# Mutating a nanobody against a DUF86 protein

The target was a DUF86 domain-containing protein from Candidatus Desantisbacteria.

Target sequence: MKDEDKDKFFIHSIFEEIKKIENFVENETYATFIKDEKLQYAIYKAFENIGEASKNISTGLKEKHTDIPWRELAGLRDKLSHGYFGIDCERIWEAVHRDVPAVKAGIEKLINE

Starting nanobody, numbered sequentially: QVQLVESGGGLVQAGGSLRLSCAASGRTFILVGTGWFRQAPGKEREIVGAIKYVRNKLYYADSVRGRVTISRDYAQNTVYLQMNSLKPEDTAVYYCAAPDRGGGRVATRPEDYAYWGQGTQVTVSS

Folding the sequences together gives this model.
């Protein structure tokens, strides 16, 4: 698979995971989120998928698009958990409302280029 | 547990521009959006524009559409209101506010907002 095709695949994968997160939280509040363990795991898994996809994107593309926080995305799984013992709900909720919108803006530009 | 502070107000001539800032502190992880409101003397507080963070959904009141832009500095927990082509009727105290609900639509009514800044004066002279 050529780097351009591989990059395109993983960029679209990130975009699809972002859309899943947005759909999952559409009508939620922090209060409902912390009571819904299935939702917490689903969002955590979506972030894990985003992080893995970002690791597979070429250095050349990352250097052209420094407005996207590639390093932070790659480390997202570790940032959003307490290791073996669970999910950090406050950090996940913050990431949904801060990091996801920031990343989406950059990814949309890439898809539309 | 969340504090909002506006800045950037002042006196400006008609046709001019101002950028207002809304800085958030405290338990900011709970914030799902930001609204900008204004209140002129003797009038009720009215929406200027708002952003819902999920999907970056934007709303602008008809009276300011095309003249204002809302943007975010994600790292600094700051939301901006860029106002251009200012008119004397834009004179008001401007407030930033944050809703306490997540729902699907952008919140546009003052009663949908739980956290309020103290306001910043914008005065537009002829």
């Amino acid at each position: 698979m050529k780097d351009e095709d591989k990059d395109k695949f993983f960029i679209h994968s990130i975009f699809e995971e972002i859309k899943k997160i947005e759909n999952f939280v559409e009508n939620e509040t922090y209060a409902t989120f912390i009571k819904d363990e299935k939702l917490q795991y689903a969002i955590y898994k979506a972030f894990e998928n985003i992080g893995e996809a970002s690791k597979n994107i070429s250095t050349g593309l990352k250097e052209k698009h420094t407005d996207i926080p590639w390093r932070e995305l790659a480390g997202l799984r570790d940032k959003l958990s307490h290791g073996y013992f669970g999910i950090d709900c406050e950090r996940i909720w913050e990431a949904v409302h801060r990091d996801v919108p920031a990343v989406k803006a950059g990814i949309e530009k890439l898809i539309n280029e | 547990q969340v504090q909002l502070v506006e800045s950037g107000g002042g006196l400006v001539q008609a046709g001019g521009s101002l950028r207002l800032s809304c800085a958030a502190s405290g338990r900011t992880f709970i914030l799902v959006g930001t609204g900008w409101f204004r209140q002129a003397p003797g009038k009720e507080r009215e929406i200027v524009g708002a952003i819902k963070y999920v999907r970056n959904k934007l709303y602008y009141a008809d009276s300011v559409r095309g003249r204002v832009t809302i943007s975010r500095d994600y790292a600094q927990n700051t939301v901006y209101l860029q106002m251009n082509s200012l008119k004397p009727e834009d004179t008001a105290v401007y407030y930033c506010a944050a809703p306490d609900r997540g729902g699907g639509r952008v919140a546009t009514r003052p009663e949908d907002y739980a956290y309020w800044g103290q306001g910043t004066q914008v005065t537009v002279s002829s």

All structures and binding effects here were predicted by computer, not measured.

## Step 1: Phe29Met, Val54Met, Asn56Ile

In the starting design, the first reference, CDR1's Phe29 lay against target Tyr30, Glu90 and Glu94. In CDR2, Val54 met target Glu22 and Val25, and Asn56 hydrogen-bonded to target Pro101's backbone. The prediction for these mutations was a large setback. No reliable pose emerged, leaving the cause unclear.

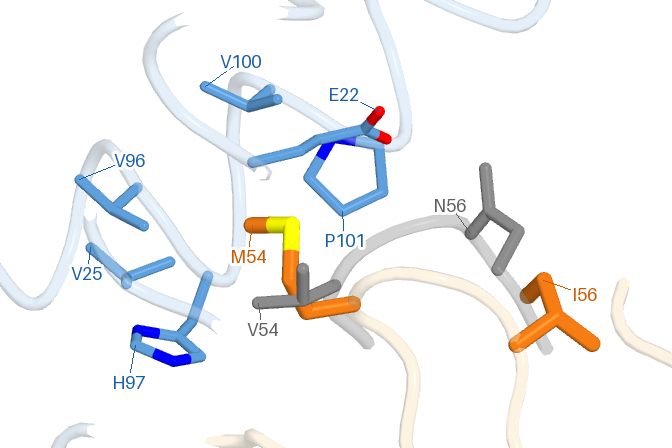
Val54Met and Asn56Ile near target Glu22, Val25 and Pro101, with old side chains gray, new ones orange and target residues blue. Each close-up shows one of several predicted models, with close polar atoms joined by dashes; the text follows the consensus of the predictions, so the two can differ.

## Step 2: Lys52Asn, Gly102Tyr

Lys52 (CDR2) and Gly102 (CDR3) both grazed the target loop around Glu26. With asparagine and tyrosine swapped in, predicted binding ended up far weaker. The binder could not be placed confidently; lost positive charge or crowding by tyrosine may have been responsible.

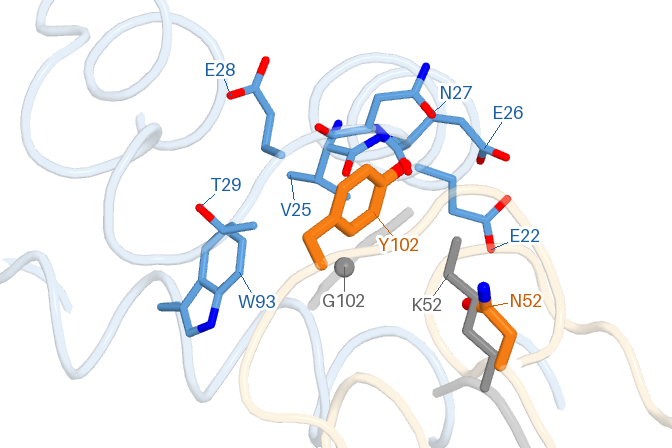
Gly102Tyr and Lys52Asn, overlaid on the earlier pose, near target Glu26 through Thr29.

## Step 3: Phe29Leu, Asn56Phe

Phe29's ring rested on target Tyr30, while Asn56's amide bonded to target Pro101. When introduced together, the mutations severely impaired modelled binding. No dependable pose remained to show which loss mattered.

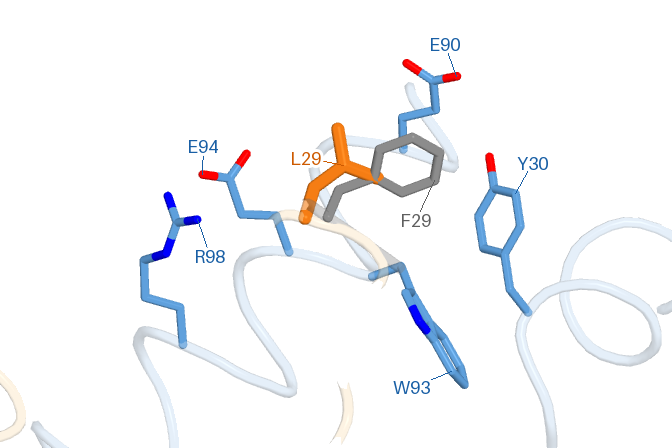
Phe29Leu near target Tyr30, Glu90 and Glu94.

## Step 4: Phe29Leu, Asn56Trp, Gly103Gln

The same two positions changed along with CDR3's Gly103, which skimmed target Glu26 and Asn27. In the predictions, the trio appeared to compromise binding badly. Without a credible pose the cause stayed open, and the starting design remained the reference.

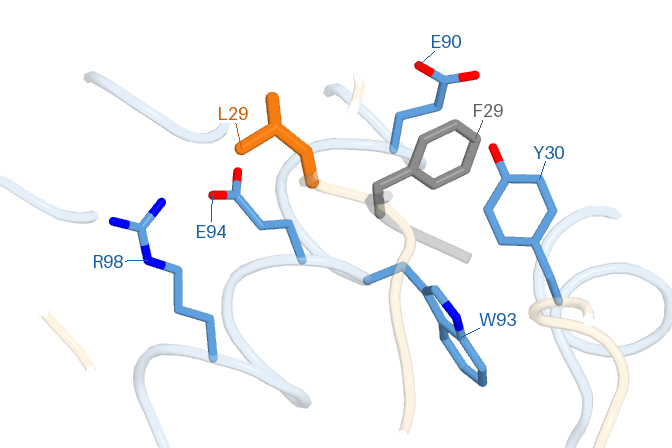
Phe29Leu beside target Tyr30, Trp93 and Glu94.

## Step 5: Tyr53Phe, Gly102Ser

CDR2's Tyr53 leaned on target His97, and Gly102 brushed target Glu26, Glu28 and Thr29. The computed verdict was an improvement, and this became the reference. Phe53 kept the histidine contact, suggesting that the hydroxyl was dispensable. Ser102 lightly reached target Val25, Asn27 and His97 as well, and binder Lys52 gained a salt bridge to target Glu26. Neither mutation could be credited alone.

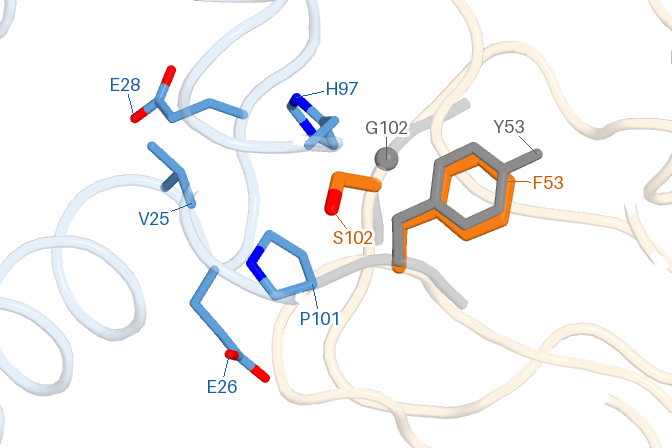
Gly102Ser and Tyr53Phe near target Val25, Glu26 and His97.

## Step 6: Phe53Leu, Asn56Asp, Ser102Pro

Phe53 contacted target His97, Asn56 bonded to target Pro101, and Ser102 skirted the target loop. Swapping all three gave a much weaker predicted binder with no trustworthy pose. Plausibly, aspartate could not donate asparagine's hydrogen bond, or proline distorted CDR3.

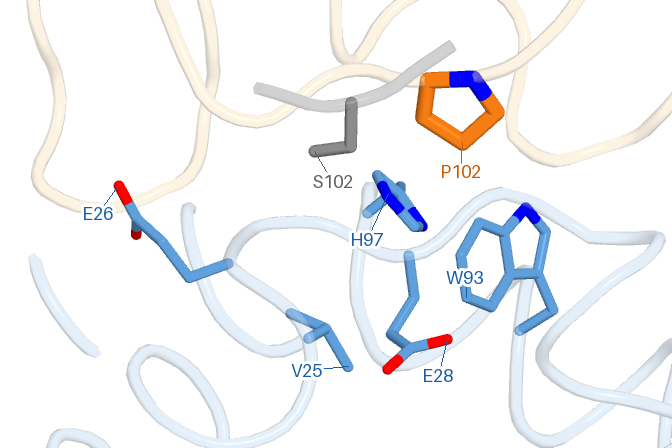
Ser102Pro, overlaid on the earlier pose, near target Val25, Trp93 and His97.

## Step 7: Val32Ile, Arg55Gln, Asn56Ser

CDR1's Val32 touched target Trp93 and His97. CDR2's Arg55 formed salt bridges with target Glu22 and Glu26, and Asn56 held target Pro101. Once introduced, the mutations had essentially no effect on predicted binding and were not kept. Ile32 retained valine's contacts, Gln55 bonded to target Glu22's backbone, and Ser56 lost asparagine's hydrogen bond. New bonds from binder Lys52 and Ser102 to target Glu26's backbone may have offset the vanished salt bridges.

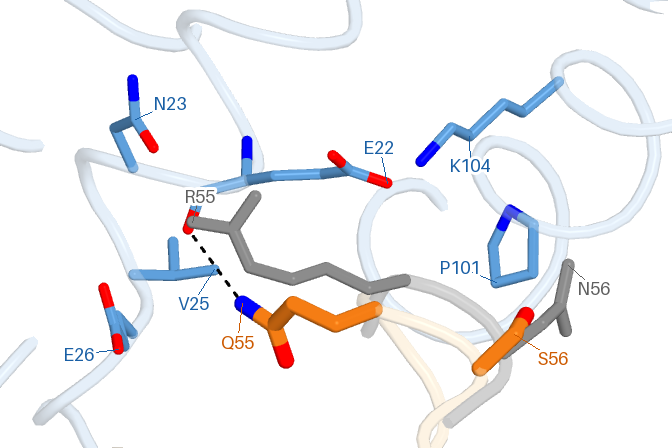
Arg55Gln and Asn56Ser near target Glu22, Glu26 and Pro101.

## Step 8: Phe29Leu

Phe29, seated against target Tyr30, Glu90 and Glu94, now changed alone. As modelled, leucine appeared to compromise binding greatly and was dropped. It gained a backbone hydrogen bond to target Trp93 but lost target Glu94, suggesting that spanning this patch took a broad, flat ring. This mutation could have sufficed to spoil steps 3 and 4.

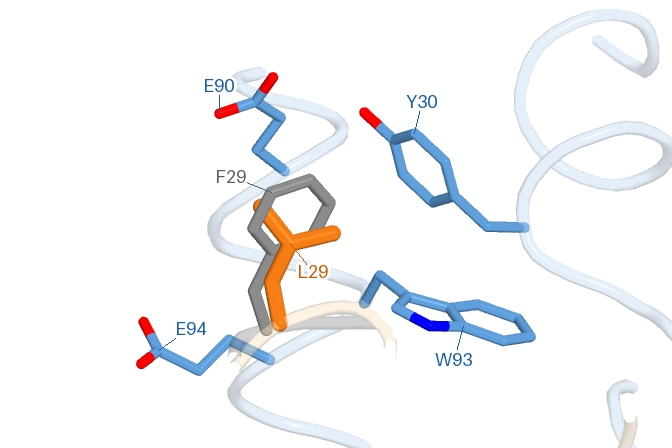
Phe29Leu among target Tyr30, Glu90, Trp93 and Glu94.

## Step 9: Asn56Ser, Arg101Ser, Ser102Gly

Asn56 bonded to target Pro101, CDR3's Arg101 grazed target Thr29, and Ser102 lay loosely along the target loop. In sum, the predicted change was neutral, and the reference stood. All three replacements made only faint contact, while binder Lys52 and Lys57 gained interactions with target Glu26, possibly compensating.

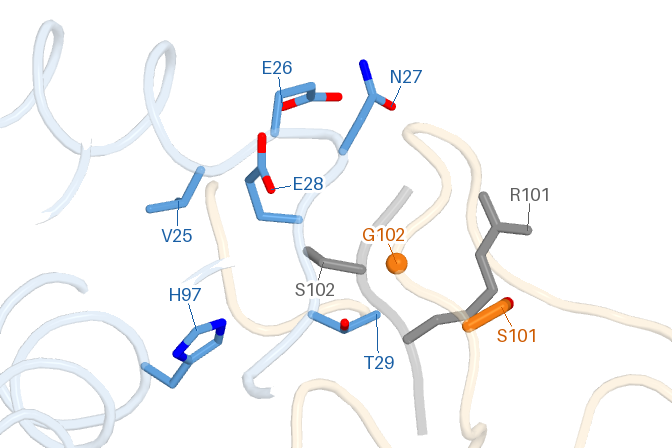
Ser102Gly and Arg101Ser near target Val25 through Thr29.

## Step 10: Val32Ala

Val32 sat against target Trp93 and His97. With alanine swapped in, the design ended up a stronger predicted binder and became the reference. Ala32 scarcely reached the histidine, but binder Arg101 now bonded to target Asn27's backbone, and Ser102 settled onto target Val25. The smaller side chain probably let CDR3 seat more closely, outweighing the loss of binder Lys52's salt bridge and a Gly104 hydrogen bond.

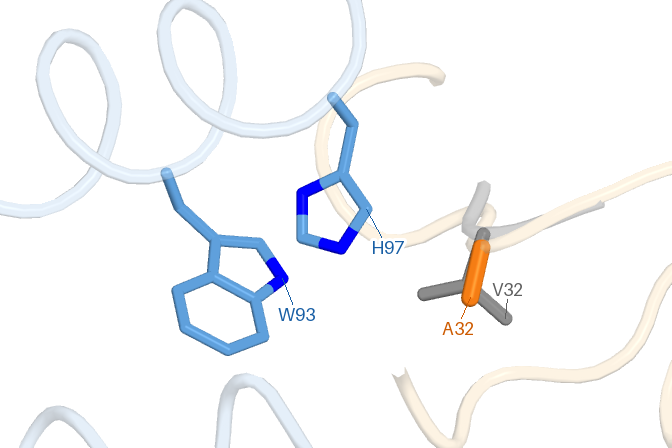
Val32Ala beside target Trp93 and His97.

## Step 11: Arg101Glu

Arg101 lay against target Asn27 and Thr29, bonding to the former's backbone. When introduced here, glutamate impaired predicted binding and was discarded. Glu101 made backbone bonds with target Tyr30 and Ala31 instead, while binder Ile30, Asn56 and Ser102 lost contacts. Repulsion from the acidic target loop may have shifted the binder.

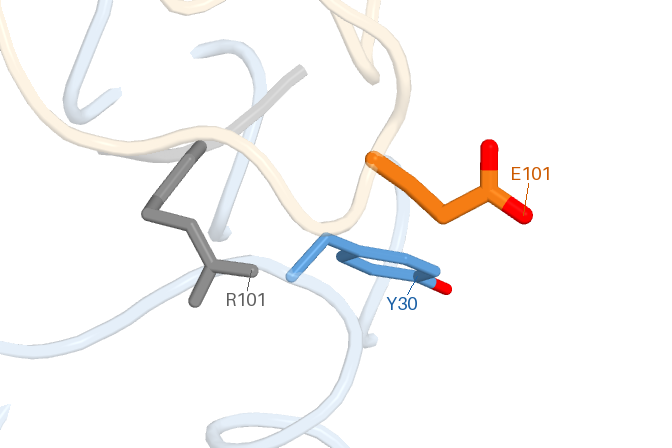
Arg101Glu near target Tyr30, with the old binder overlaid on the new pose.

## Step 12: Phe29Tyr

Phe29 still covered target Tyr30, Glu90 and Glu94. By the calculations, tyrosine appeared neutral, so phenylalanine stayed. Tyr29 preserved those contacts and added a hydrogen bond to target Glu90, implying that the ring mattered more than the hydroxyl.

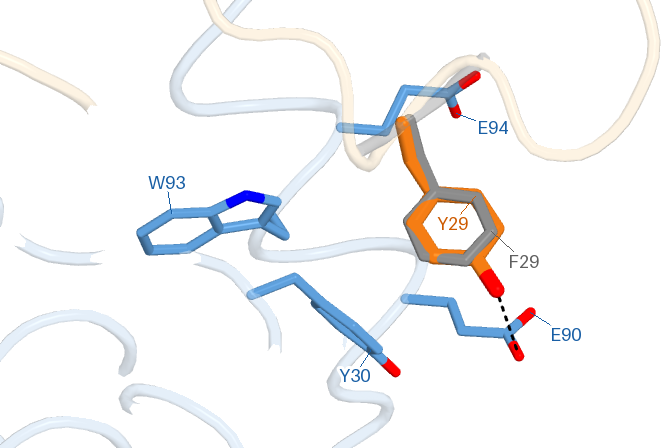
Phe29Tyr among target Tyr30, Glu90 and Glu94.

## Step 13: Arg55Phe, Ser102Asp

Arg55 paired with target Glu22 and Glu26. Ser102 nestled against target Val25 and Trp93, hydrogen-bonding to target His97 and the loop backbone. The predicted result was a major setback, with no convincing pose. Removing a positive charge and adding a negative one probably suited this acidic surface poorly.

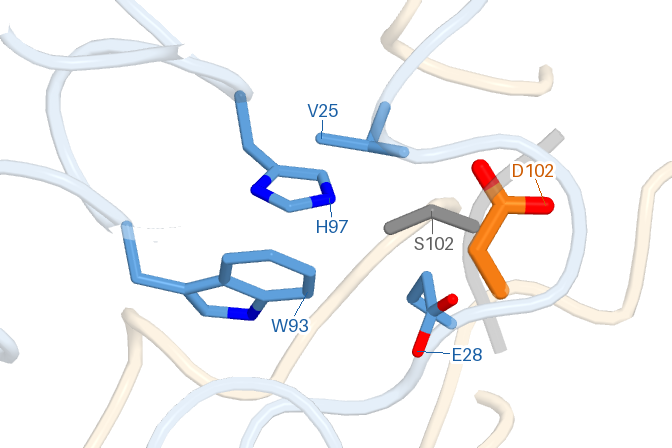
Ser102Asp, overlaid on the earlier pose, near target Val25, Glu28 and His97.

## Step 14: Asn56Ser, Pro99Leu, Asp100Glu

Asn56 bonded to target Pro101. In CDR3, Pro99 had no lasting target contact, and Asp100 brushed target Glu28, Thr29 and Tyr30. These swaps produced a stronger predicted binder, which became the reference. Ser56 and Glu100 touched the target only lightly and Leu99 made no stable contact, so the contacts did not explain the gain.

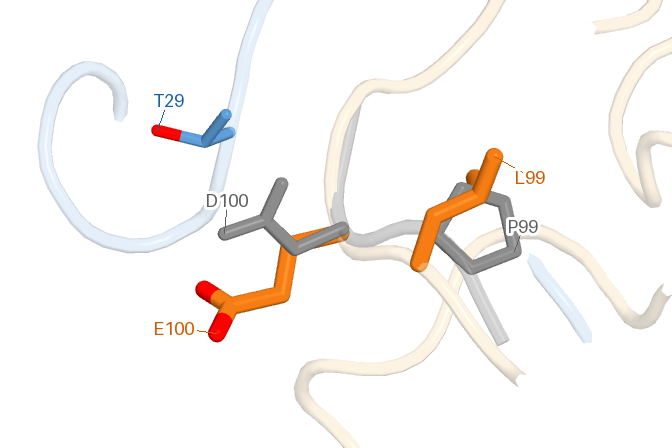
Asp100Glu and Pro99Leu with target Thr29.

## Step 15: Ala32Tyr

Ala32 just reached target His97. Introducing tyrosine sharply impaired computed binding and left no reliable pose. With alanine preferred to valine, and isoleucine tolerated in combination, the ring likely exceeded the available space.

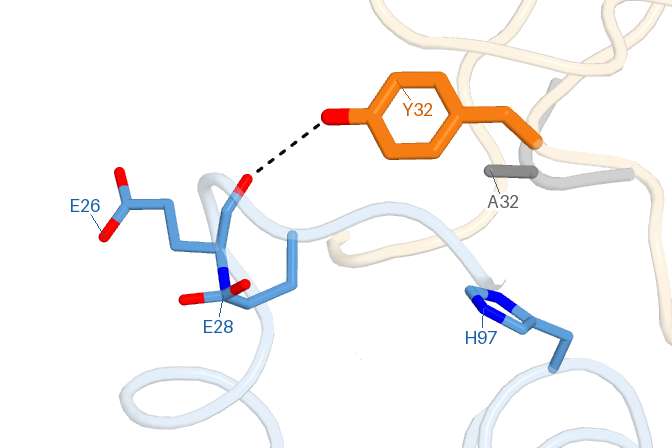
Ala32Tyr near target Glu26, Glu28 and His97.

## Step 16: Phe29Ser, Glu100Thr, Ser102His

Phe29 covered the patch at target Tyr30, Glu100 skimmed target Glu28 and Thr29, and Ser102 fitted against target Val25, Trp93 and His97. In the modelling, the combination appeared to compromise binding heavily. No clear pose survived; losing the ring and crowding serine's niche were both plausible causes.

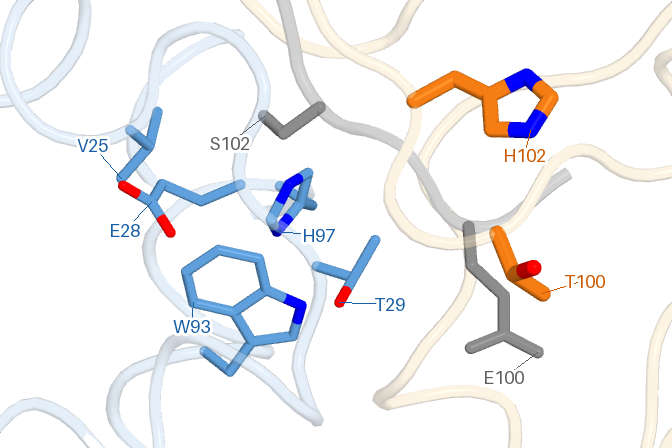
Ser102His and Glu100Thr, overlaid on the earlier pose, near target Thr29, Trp93 and His97.

## Step 17: Phe29Leu, Arg101Lys, Gly104Val

Phe29 rested on target Tyr30, Arg101 bonded to target Asn27, and the backbone of CDR3's Gly104 bonded to target Glu26. The prediction was a large setback without a settled pose, and the reference held. Phe29Leu could account for this, so the other mutations could not be judged.

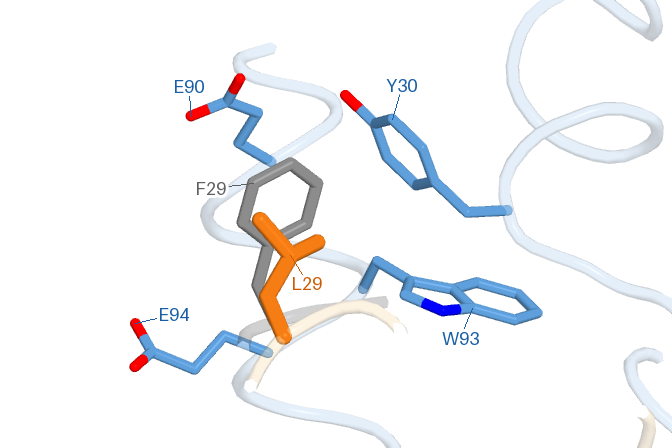
Phe29Leu near target Tyr30, Glu90 and Trp93.

## The resulting design and what the target favored

The best design came from step 14 and was predicted to bind far better than the start. It carried Val32Ala, Tyr53Phe, Asn56Ser, Pro99Leu, Asp100Glu and Gly102Ser.

Final sequence: QVQLVESGGGLVQAGGSLRLSCAASGRTFILAGTGWFRQAPGKEREIVGAIKFVRSKLYYADSVRGRVTISRDYAQNTVYLQMNSLKPEDTAVYYCAALERSGGRVATRPEDYAYWGQGTQVTVSS

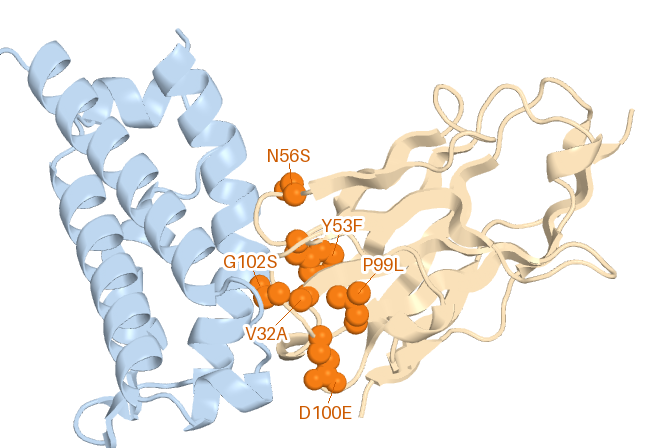
The final complex, with the target pale blue, the binder pale orange and mutated side chains as orange spheres.

The predictions most clearly favored an aromatic ring at binder position 29, against target Tyr30, Glu90 and Glu94, and a small residue at 32, beside target His97. Along the acidic target loop, arginine was preferred to glutamate at binder position 101. Position 102 seemed to need a small residue: serine supplied hydrogen bonds, although glycine was tolerated earlier.

The modelled interface also rested on Phe53 against target His97, Val54 against target Val25, and the unmutated framework Tyr74 against target Arg98, Pro101 and Ala102. Binder Arg55 paired with target glutamates, but glutamine served in one combination, and Asn56's hydrogen bond proved dispensable.

On the binder, the predictions argued against leucine at 29, tyrosine at 32 and glutamate at 101. Large hydrophobic residues at 56 and anything bigger than serine at 102 also warranted caution, though they fared poorly only alongside other mutations.